The starting design was an antibody Fv modelled against a largely helical patch on an archaeal HEPN domain-containing protein.

Target sequence: MGNYHELINKAQKEINSSDHLLFVTYNIVKDSKFVFSVTNQLIDAVKYALEALLEFERKSKLIEPYPKQFNFMVETFKKKVSERREFDERTLIFLTKLVVMEQTINTSSLHFRRGDTYVLADEEFGTQAIELQTIKSYFSSAQEFVTKVGDIIEQD

Starting design: VH: QVQLVQSGAEVKKPGESLKISCKGSGYNFTYHEIGWVRQKPGKGLEWVGIILIDLSETRYSPSFQGLVTFSADKSSSTAYLQWSSLQASDTAIYYCARFGSRGRSPAMDVWGQGTTVTVSS VL: QSVLTQPPSASGTPGQRVTISCSGGSSNIGSNGVNWYQQLPATAPKLLIYNNNKRPSGVSDRFSGSKSGTSASLAISGLQSVDEADYFCAAIDDKLSSILFGGGTKLTVL

Here is the predicted structure of the unmutated complex.
């Protein structure tokens, strides 16, 4: 049962774990490693939820088969789904930011902690910081996206 | 119902090893952190540390760093507290407790019944 | 190292209101919420108050909490004999990345 119901359940699991890391664990142990862990979990949650939505749409014959890479799924969502399912522009901006964040994580060669900031560094192109407040904002956007996808799937 | 059930009382000699357990039921064990709290005879509560079940990460109070080890088995919903070499000063009741929902002041909302460890020479 | 300071004992008669103080510093109570735990004789602690003044389901509204600056207070109104217990305040300390407990207050109901 690798169907869209299982995918949305995986997304919710990542959201639940992120909630505890950000708002319980981090308040006990102020270690920005957990900010990085949540970043990866939110990317995974959004990827699971996006794939769930697109599989639901494909099996409903509302879209054609699509490439399963994250950036291509976001493009398919933008072009074929977002307006019809009444997602706003802020959702697209958020999904795009996560695609870029995943790419940055995958290409960075050095990671280190600086206070409540987690730094991703590239030998040739400098550093990018993952900050706690940014990830709290991403958590809210990810939870909203996963919830809306779950609602769409359940209403059918 | 949400429950933490701890292993039974232990009587040990200095230098012996020990592993005590804390089994969770009635909730998703991996979604909640487990804290460990010590209470020496006639004394108050002391923080030992925390285990993040989902990530298999541990953090110890400075007073306990290097003295104990936490672990967990996700498949049996059980957390463990372990000593490699007990001392008489380890004589105490050891509680496990679950952290509840999010908030600015995370709280231990469910406690085990405690495991009494007696270390005497 | 640092502990939260509580009076070692308190007492009252049935029906009275009793308060228990808890004093800390800027890195713990001053920056984080305060939890209170009740420990009845020979039992495990039980969460009584969290985030300064919130009660879990099942905790009587006779118990209330407050925080001001680096100090916190637990109030018990309508004191009953079943309230005889040890009471501990607790807060996260940001510098230690640990939970600090108060030394505990033994409440006696006369």
């Amino acid at each position: 049962m690798g169907n869209y119901h299982e995918l949305i359940n995986k997304a919710q699991k990542e959201i639940n774990s992120s909630d505890h890391l950000l708002f319980v664990t981090y308040n006990i142990v102020k270690d920005s490693k957990f900010v990085f862990s949540v970043t990866n979990q939110l990317i995974d949650a959004v990827k699971y939820a996006l794939e769930a939505l697109l599989e639901f749409e494909r099996k409903s014959k509302l879209i054609e088969p699509y490439p399963k890479q994250f950036n291509f799924m976001v493009e398919t969502f933008k072009k074929k789904v977002s307006e019809r399912r009444e997602f706003d522009e802020r959702t697209l901006i958020f999904l795009t930011k996560l695609v870029v964040m995943e790419q940055t994580i995958n290409t960075s060669s050095l990671h280190f902690r600086r206070g409540d900031t987690y730094v991703l560094a590239d030998e040739e192109f400098g550093t990018q910081a993952i900050e706690l407040q940014t990830i709290k904002s991403y958590f809210s956007s990810a939870q909203e996206f996963v919830t809306k996808v779950g609602d769409i799937i359940e209403q059918d | 119902q949400v429950q933490l059930v701890q292993s039974g009382a232990e009587v040990k000699k200095p230098g012996e090893s020990l592993k005590i357990s804390c089994k969770g039921s009635g909730y998703n064990f991996t979604y909640h952190e487990i804290g460990w709290v010590r209470q020496k005879p006639g004394k108050g509560l002391e923080w030992v540390g925390i285990i993040l079940i989902d990530l298999s990460e541990t953090r110890y109070s400075p007073s306990f760093q290097g003295l104990v080890t936490f672990s967990a088995d996700k498949s049996s919903s059980t957390a463990y507290l372990q000593w490699s070499s007990l001392q008489a000063s380890d004589t105490a009741i050891y509680y496990c407790a679950r952290f509840g929902s999010r908030g600015r002041s995370p709280a231990m909302d469910v406690w085990g019944q405690g495991t009494t460890v007696t270390v005497s020479s | 190292q640092s502990v939260l300071t509580q009076p070692p004992s308190a007492s009252g008669t049935p029906g009275q209101r009793v308060t228990i103080s808890c004093s800390g510093g800027s890195s713990n109570i001053g920056s984080n919420g305060v939890n209170w735990y009740q420990q009845l004789p020979a039992t495990a602690p039980k969460l009584l108050i969290y985030n300064n003044n919130k009660r879990p389901s099942g905790v009587s509204d006779r118990f209330s909490g407050s925080k001001s600056g680096t100090s916190a207070s637990l109030a018990i109104s309508g004191l009953q004999s079943v309230d005889e217990a040890d009471y501990f305040c607790a807060a996260i300390d940001d510098k230690l990345s640990s939970i600090l407990f108060g030394g505990g207050t033994k409440l006696t109901v006369l």

All structures and binding outcomes here were computed predictions, not measurements. Residues are numbered sequentially along each chain, with HC and LC marking the binder's heavy and light chains.

HC CDR1 lay against the target helix bearing His20, and HC CDR2 reached across target Leu21, Thr25 and Phe34. HC Ile50, Phe99 and Pro106 joined LC Ile92 around target Ile28. Salt bridges tied the binder to target Asp19, Lys30, Asp31 and Lys33. This design was the first incumbent, the best so far against which a variant was judged.

## HC Tyr31 to Arg, HC Arg59 to Ser

Modelling HC Tyr31 to Arg with HC Arg59 to Ser suggested far poorer binding. In CDR1, Tyr31 had packed on target Lys13 and Asn16, its backbone hydrogen-bonded to target His20. In CDR2, Arg59 had rested on target Val29 and paired with target Asp31. The variant had no reliable pose, and the pairing left each mutation's share unclear.

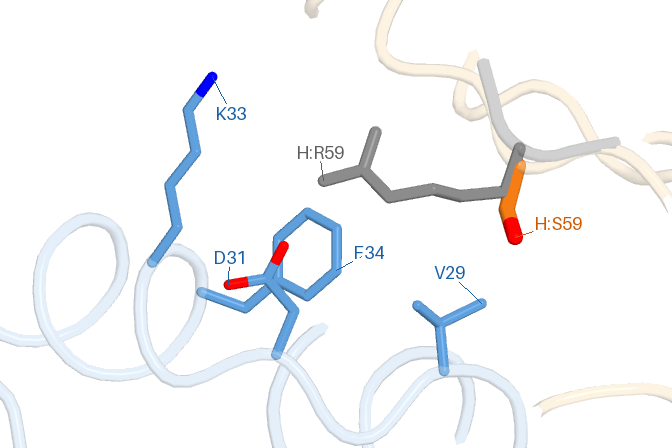
HC Arg59 to Ser, overlaid on the incumbent's pose, with the old side chain gray, the new one orange and target Val29, Asp31, Lys33 and Phe34 blue. Here and below, any dashes link polar atoms that lie close in one sampled model; only those that persist from model to model count as bonds in the text.

## HC Glu33 to Asp, HC Leu52 to Trp

HC Glu33 to Asp with HC Leu52 to Trp left the binder much less sticky in the model. Glu33, in CDR1, had hydrogen-bonded to target His20 and Thr25, while Leu52, in CDR2, had packed on target Thr25 and Phe34. No dependable pose emerged. Tryptophan may have crowded the site, but its effect was inseparable from the aspartate's.

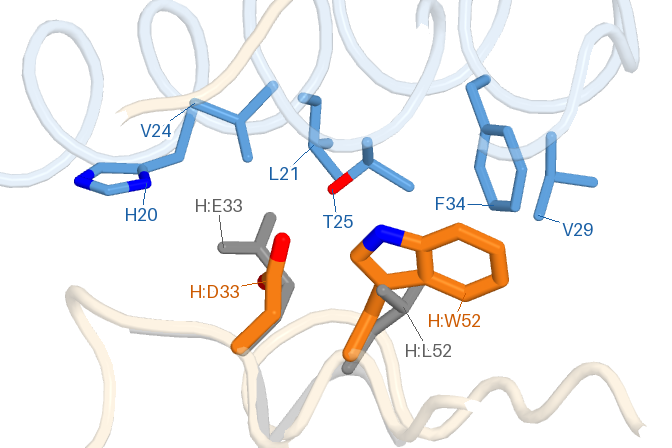
HC Glu33 to Asp and Leu52 to Trp, overlaid on the incumbent's pose near target His20, Thr25 and Phe34.

## HC Arg59 to Ser

HC Arg59 to Ser alone was predicted to reduce affinity sharply. Serine could offer neither the charge that paired with target Asp31 nor the long stem that lay on target Val29, and the placement became uncertain. This mutation could account for the earlier pair's result, leaving the effect of HC Tyr31 to Arg unknown.

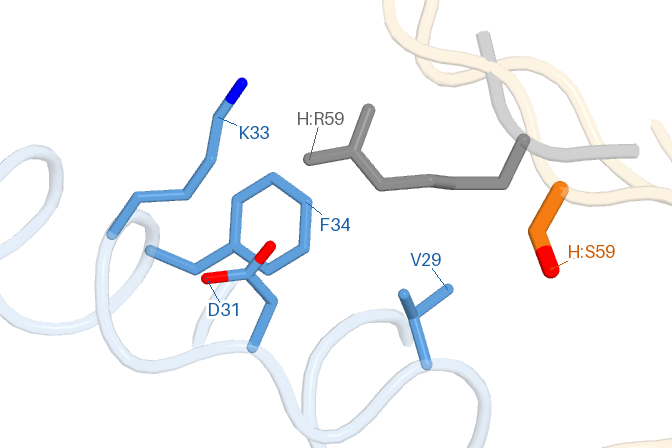
HC Arg59 to Ser beside target Val29, Asp31, Lys33 and Phe34.

## HC Glu57 to His

HC Glu57 to His was a major predicted setback. This CDR2 glutamate had formed a salt bridge with target Lys33. Histidine, mostly uncharged at neutral pH, probably could not replace it, and the model found no convincing pose.

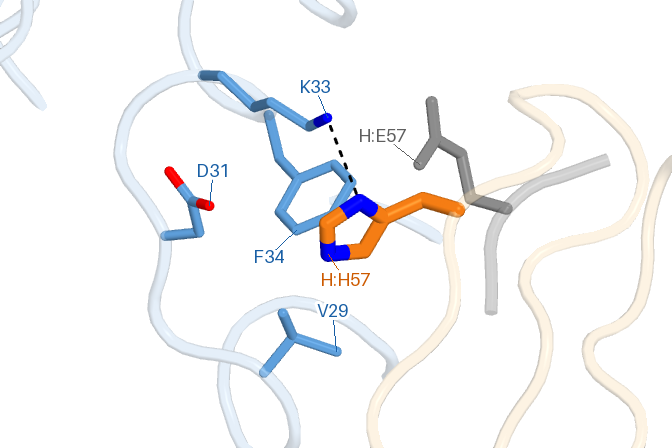
HC Glu57 to His near target Asp31, Lys33 and Phe34.

## LC Asp94 to Tyr

The calculation for LC Asp94 to Tyr pointed to far weaker binding. From LC CDR3, the aspartate had paired with Lys30 in the target's loop. The variant could not be placed with confidence, plausibly because a bulky neutral ring left that lysine without a countercharge.

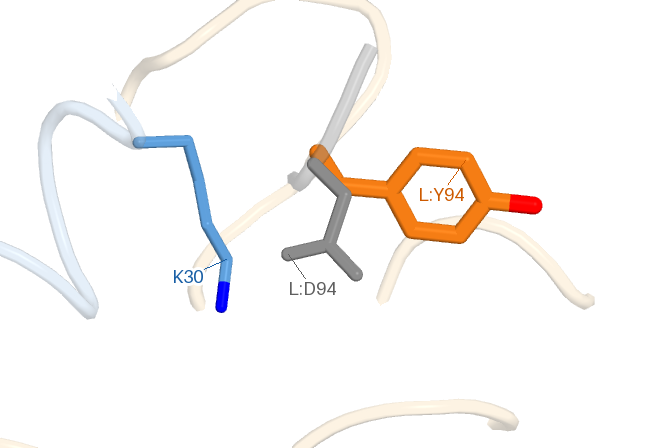
LC Asp94 to Tyr beside target Lys30.

## HC Glu33 to Pro, LC Ile92 to Phe

HC Glu33 to Pro with LC Ile92 to Phe greatly loosened the binder's modelled grip, and no trustworthy pose remained. Proline lacked the polar groups to bond with target His20 and Thr25. Phenylalanine added bulk where Ile92, in LC CDR3, had fitted against target Ile28. Either could have been responsible.

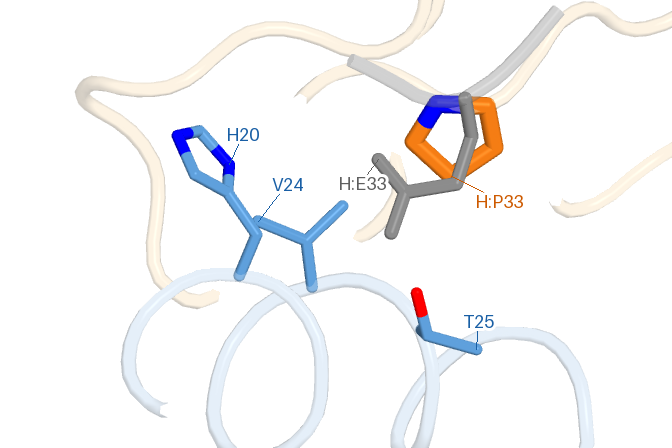
HC Glu33 to Pro near target His20, Val24 and Thr25.

## HC Arg102 to Tyr, LC Asp94 to Glu

HC Arg102 to Tyr with LC Asp94 to Glu lowered the predicted affinity. Arg102, in CDR3, had paired with target Asp19 and packed on target Phe23. Tyrosine removed that charge, while the LC glutamate kept its charge for target Lys30 on a longer arm. The pose was uncertain, and neither mutation was tested alone.

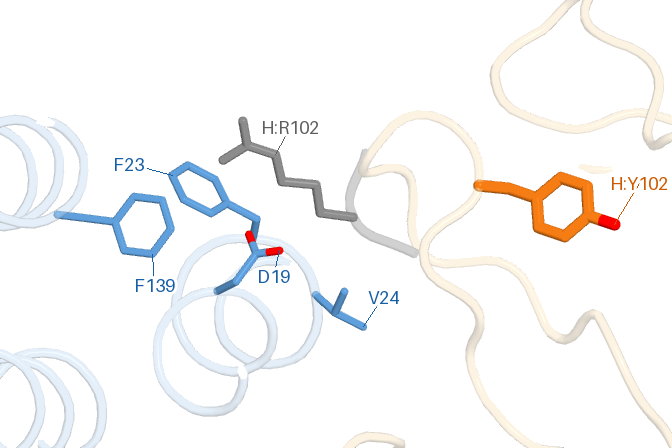
HC Arg102 to Tyr, overlaid on the incumbent's pose near target Asp19, Phe23 and Val24.

## HC Phe99 to Ser

HC Phe99 to Ser was expected to be a severe setback. This CDR3 ring had formed part of the hydrophobic wall around target Ile28. A small polar residue presumably left a gap there, and the model settled on no clear pose.

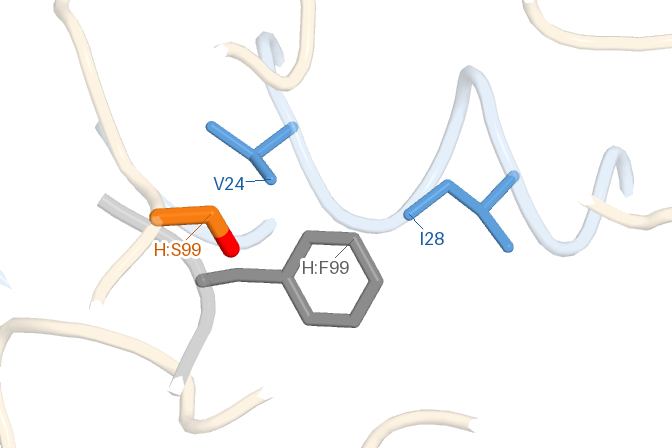
HC Phe99 to Ser near target Val24 and Ile28.

## HC Glu33 to Thr

Modelling HC Glu33 to Thr suggested better binding, and the variant became the incumbent. Threonine kept the hydrogen bonds to target His20 and Thr25, and the residue's backbone now bonded to His20 too, although packing on Thr25 was lost. A compact hydroxyl may have served these partners without the cost of burying a charge.

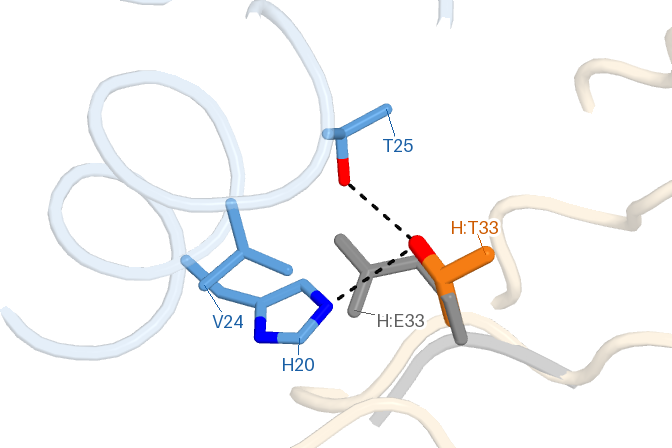
HC Glu33 to Thr among target His20, Val24 and Thr25.

## HC Ser101 to Gln

HC Ser101 to Gln left the binder about as sticky as before in the model, so it was not kept. Both side chains only grazed target Val24 from CDR3, which probably left little to gain or lose.

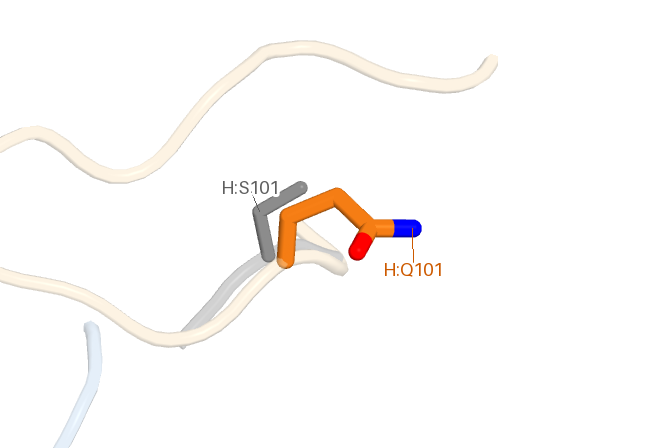
HC Ser101 to Gln, with no target residue near enough to draw.

## HC Phe99 to Thr

HC Phe99 to Thr cut the computed affinity steeply, leaving no credible pose. Threonine had a methyl group that serine lacked, but apparently still too little surface to replace the ring against target Ile28.

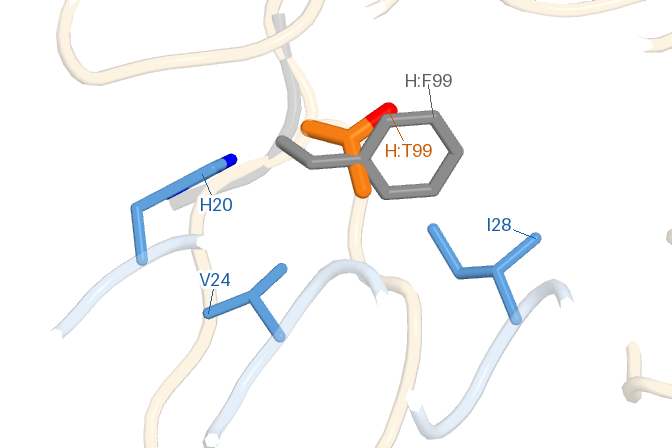
HC Phe99 to Thr, overlaid on the incumbent's pose near target His20, Val24 and Ile28.

## HC Arg59 to Met

HC Arg59 to Met was a large predicted step back, again without a reliable pose. In the incumbent, the arginine had packed on target Val29 and Phe34 and paired with target Asp31. Methionine offered length and hydrophobic surface but no charge, suggesting that the salt bridge was the important loss.

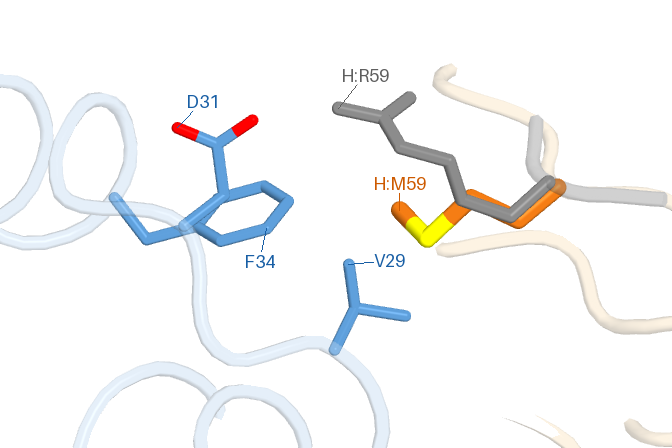
HC Arg59 to Met beside target Val29, Asp31 and Phe34.

## HC Phe99 to Met

The prediction for HC Phe99 to Met indicated much poorer binding, with the placement in doubt. Together with serine and threonine, this implied that target Ile28 was best served by a broad, rigid ring, for which even a flexible hydrophobic chain was no substitute.

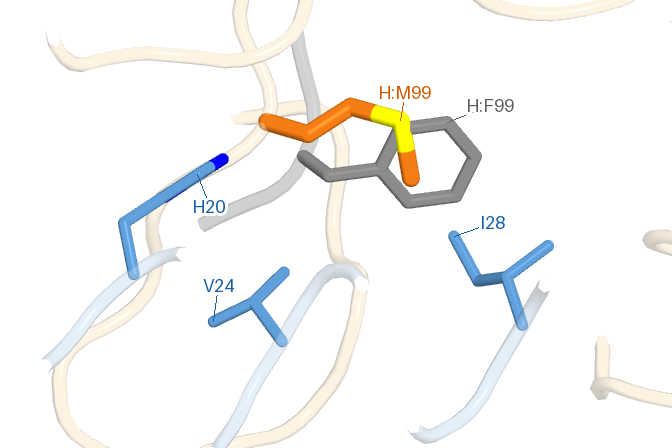
HC Phe99 to Met near target His20, Val24 and Ile28.

## LC Asp94 to Tyr, with HC Thr33

LC Asp94 to Tyr, repeated on the newer incumbent, made the modelled binder far less sticky. The acid facing target Lys30 was gone again, as was any dependable pose, so HC Thr33 apparently could not compensate.

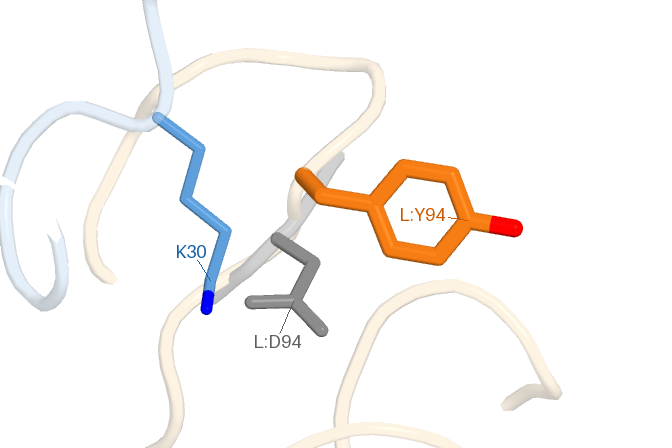
LC Asp94 to Tyr next to target Lys30.

## HC Ser101 to Gln, LC Ile92 to Val

HC Ser101 to Gln with LC Ile92 to Val raised the predicted affinity, and both were carried forward. Gln101 made no lasting target contact, while Val92 still packed on target Ile28. The glutamine alone had been neutral, which pointed to the smaller valine, though it was never tested separately. The contacts did not explain the gain, especially as HC Arg59 now lay near the like-charged target Arg113.

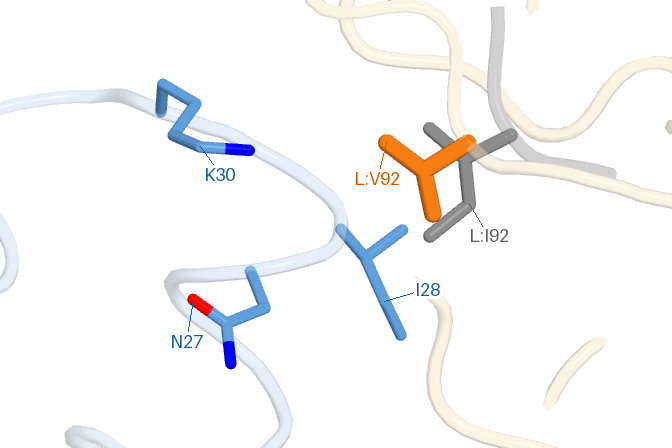
LC Ile92 to Val near target Asn27, Ile28 and Lys30.

## HC Leu52 to Ile

HC Leu52 to Ile was a predicted improvement and became the incumbent. Isoleucine packed on target Thr25 and Phe34 as leucine had. Elsewhere, HC Thr33 lost its side-chain hydrogen bond and packing with target His20, and HC Glu57 no longer packed on target Phe34. The branched shape may have fitted better, but the contacts showed no clear cause.

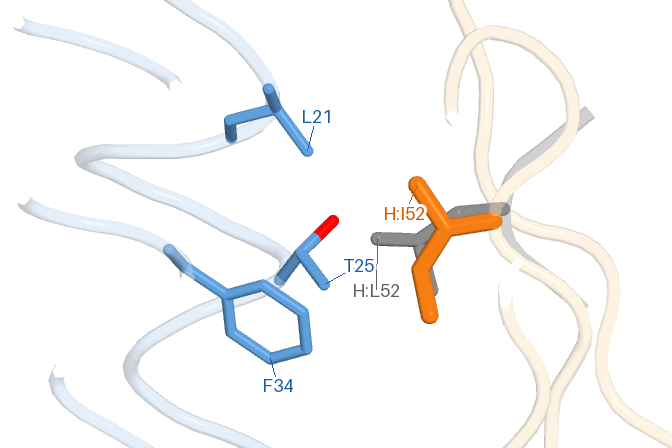
HC Leu52 to Ile beside target Leu21, Thr25 and Phe34.

## The final design and what the target favored

The best design combined HC Glu33 to Thr, Leu52 to Ile and Ser101 to Gln with LC Ile92 to Val. It had a confidently modelled interface and was predicted to bind far better than the start.

Final design: VH: QVQLVQSGAEVKKPGESLKISCKGSGYNFTYHTIGWVRQKPGKGLEWVGIIIIDLSETRYSPSFQGLVTFSADKSSSTAYLQWSSLQASDTAIYYCARFGQRGRSPAMDVWGQGTTVTVSS VL: QSVLTQPPSASGTPGQRVTISCSGGSSNIGSNGVNWYQQLPATAPKLLIYNNNKRPSGVSDRFSGSKSGTSASLAISGLQSVDEADYFCAAVDDKLSSILFGGGTKLTVL

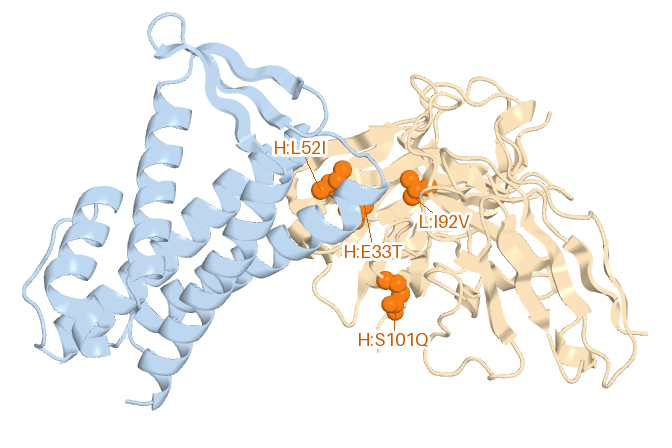
The final complex, with the target pale blue, the binder pale orange and the mutated side chains as orange spheres.

The predictions favored a hydrophobic core around target Ile28, with an aromatic ring at HC 99 and a small aliphatic residue at LC 92. Beside it, they favored threonine at HC 33 for target His20 and Thr25, and isoleucine at HC 52 for target Thr25 and Phe34. HC 101 appeared to matter little.

Around that core, they favored complementary charges: HC Arg59 for target Asp31, HC Glu57 for target Lys33, LC Asp94 for target Lys30 and, less certainly, HC Arg102 for target Asp19. They argued against neutralizing those charges or giving up the HC Phe99 ring. Large aromatics at HC 52 and LC 92 also looked risky, although each was tried only alongside another mutation.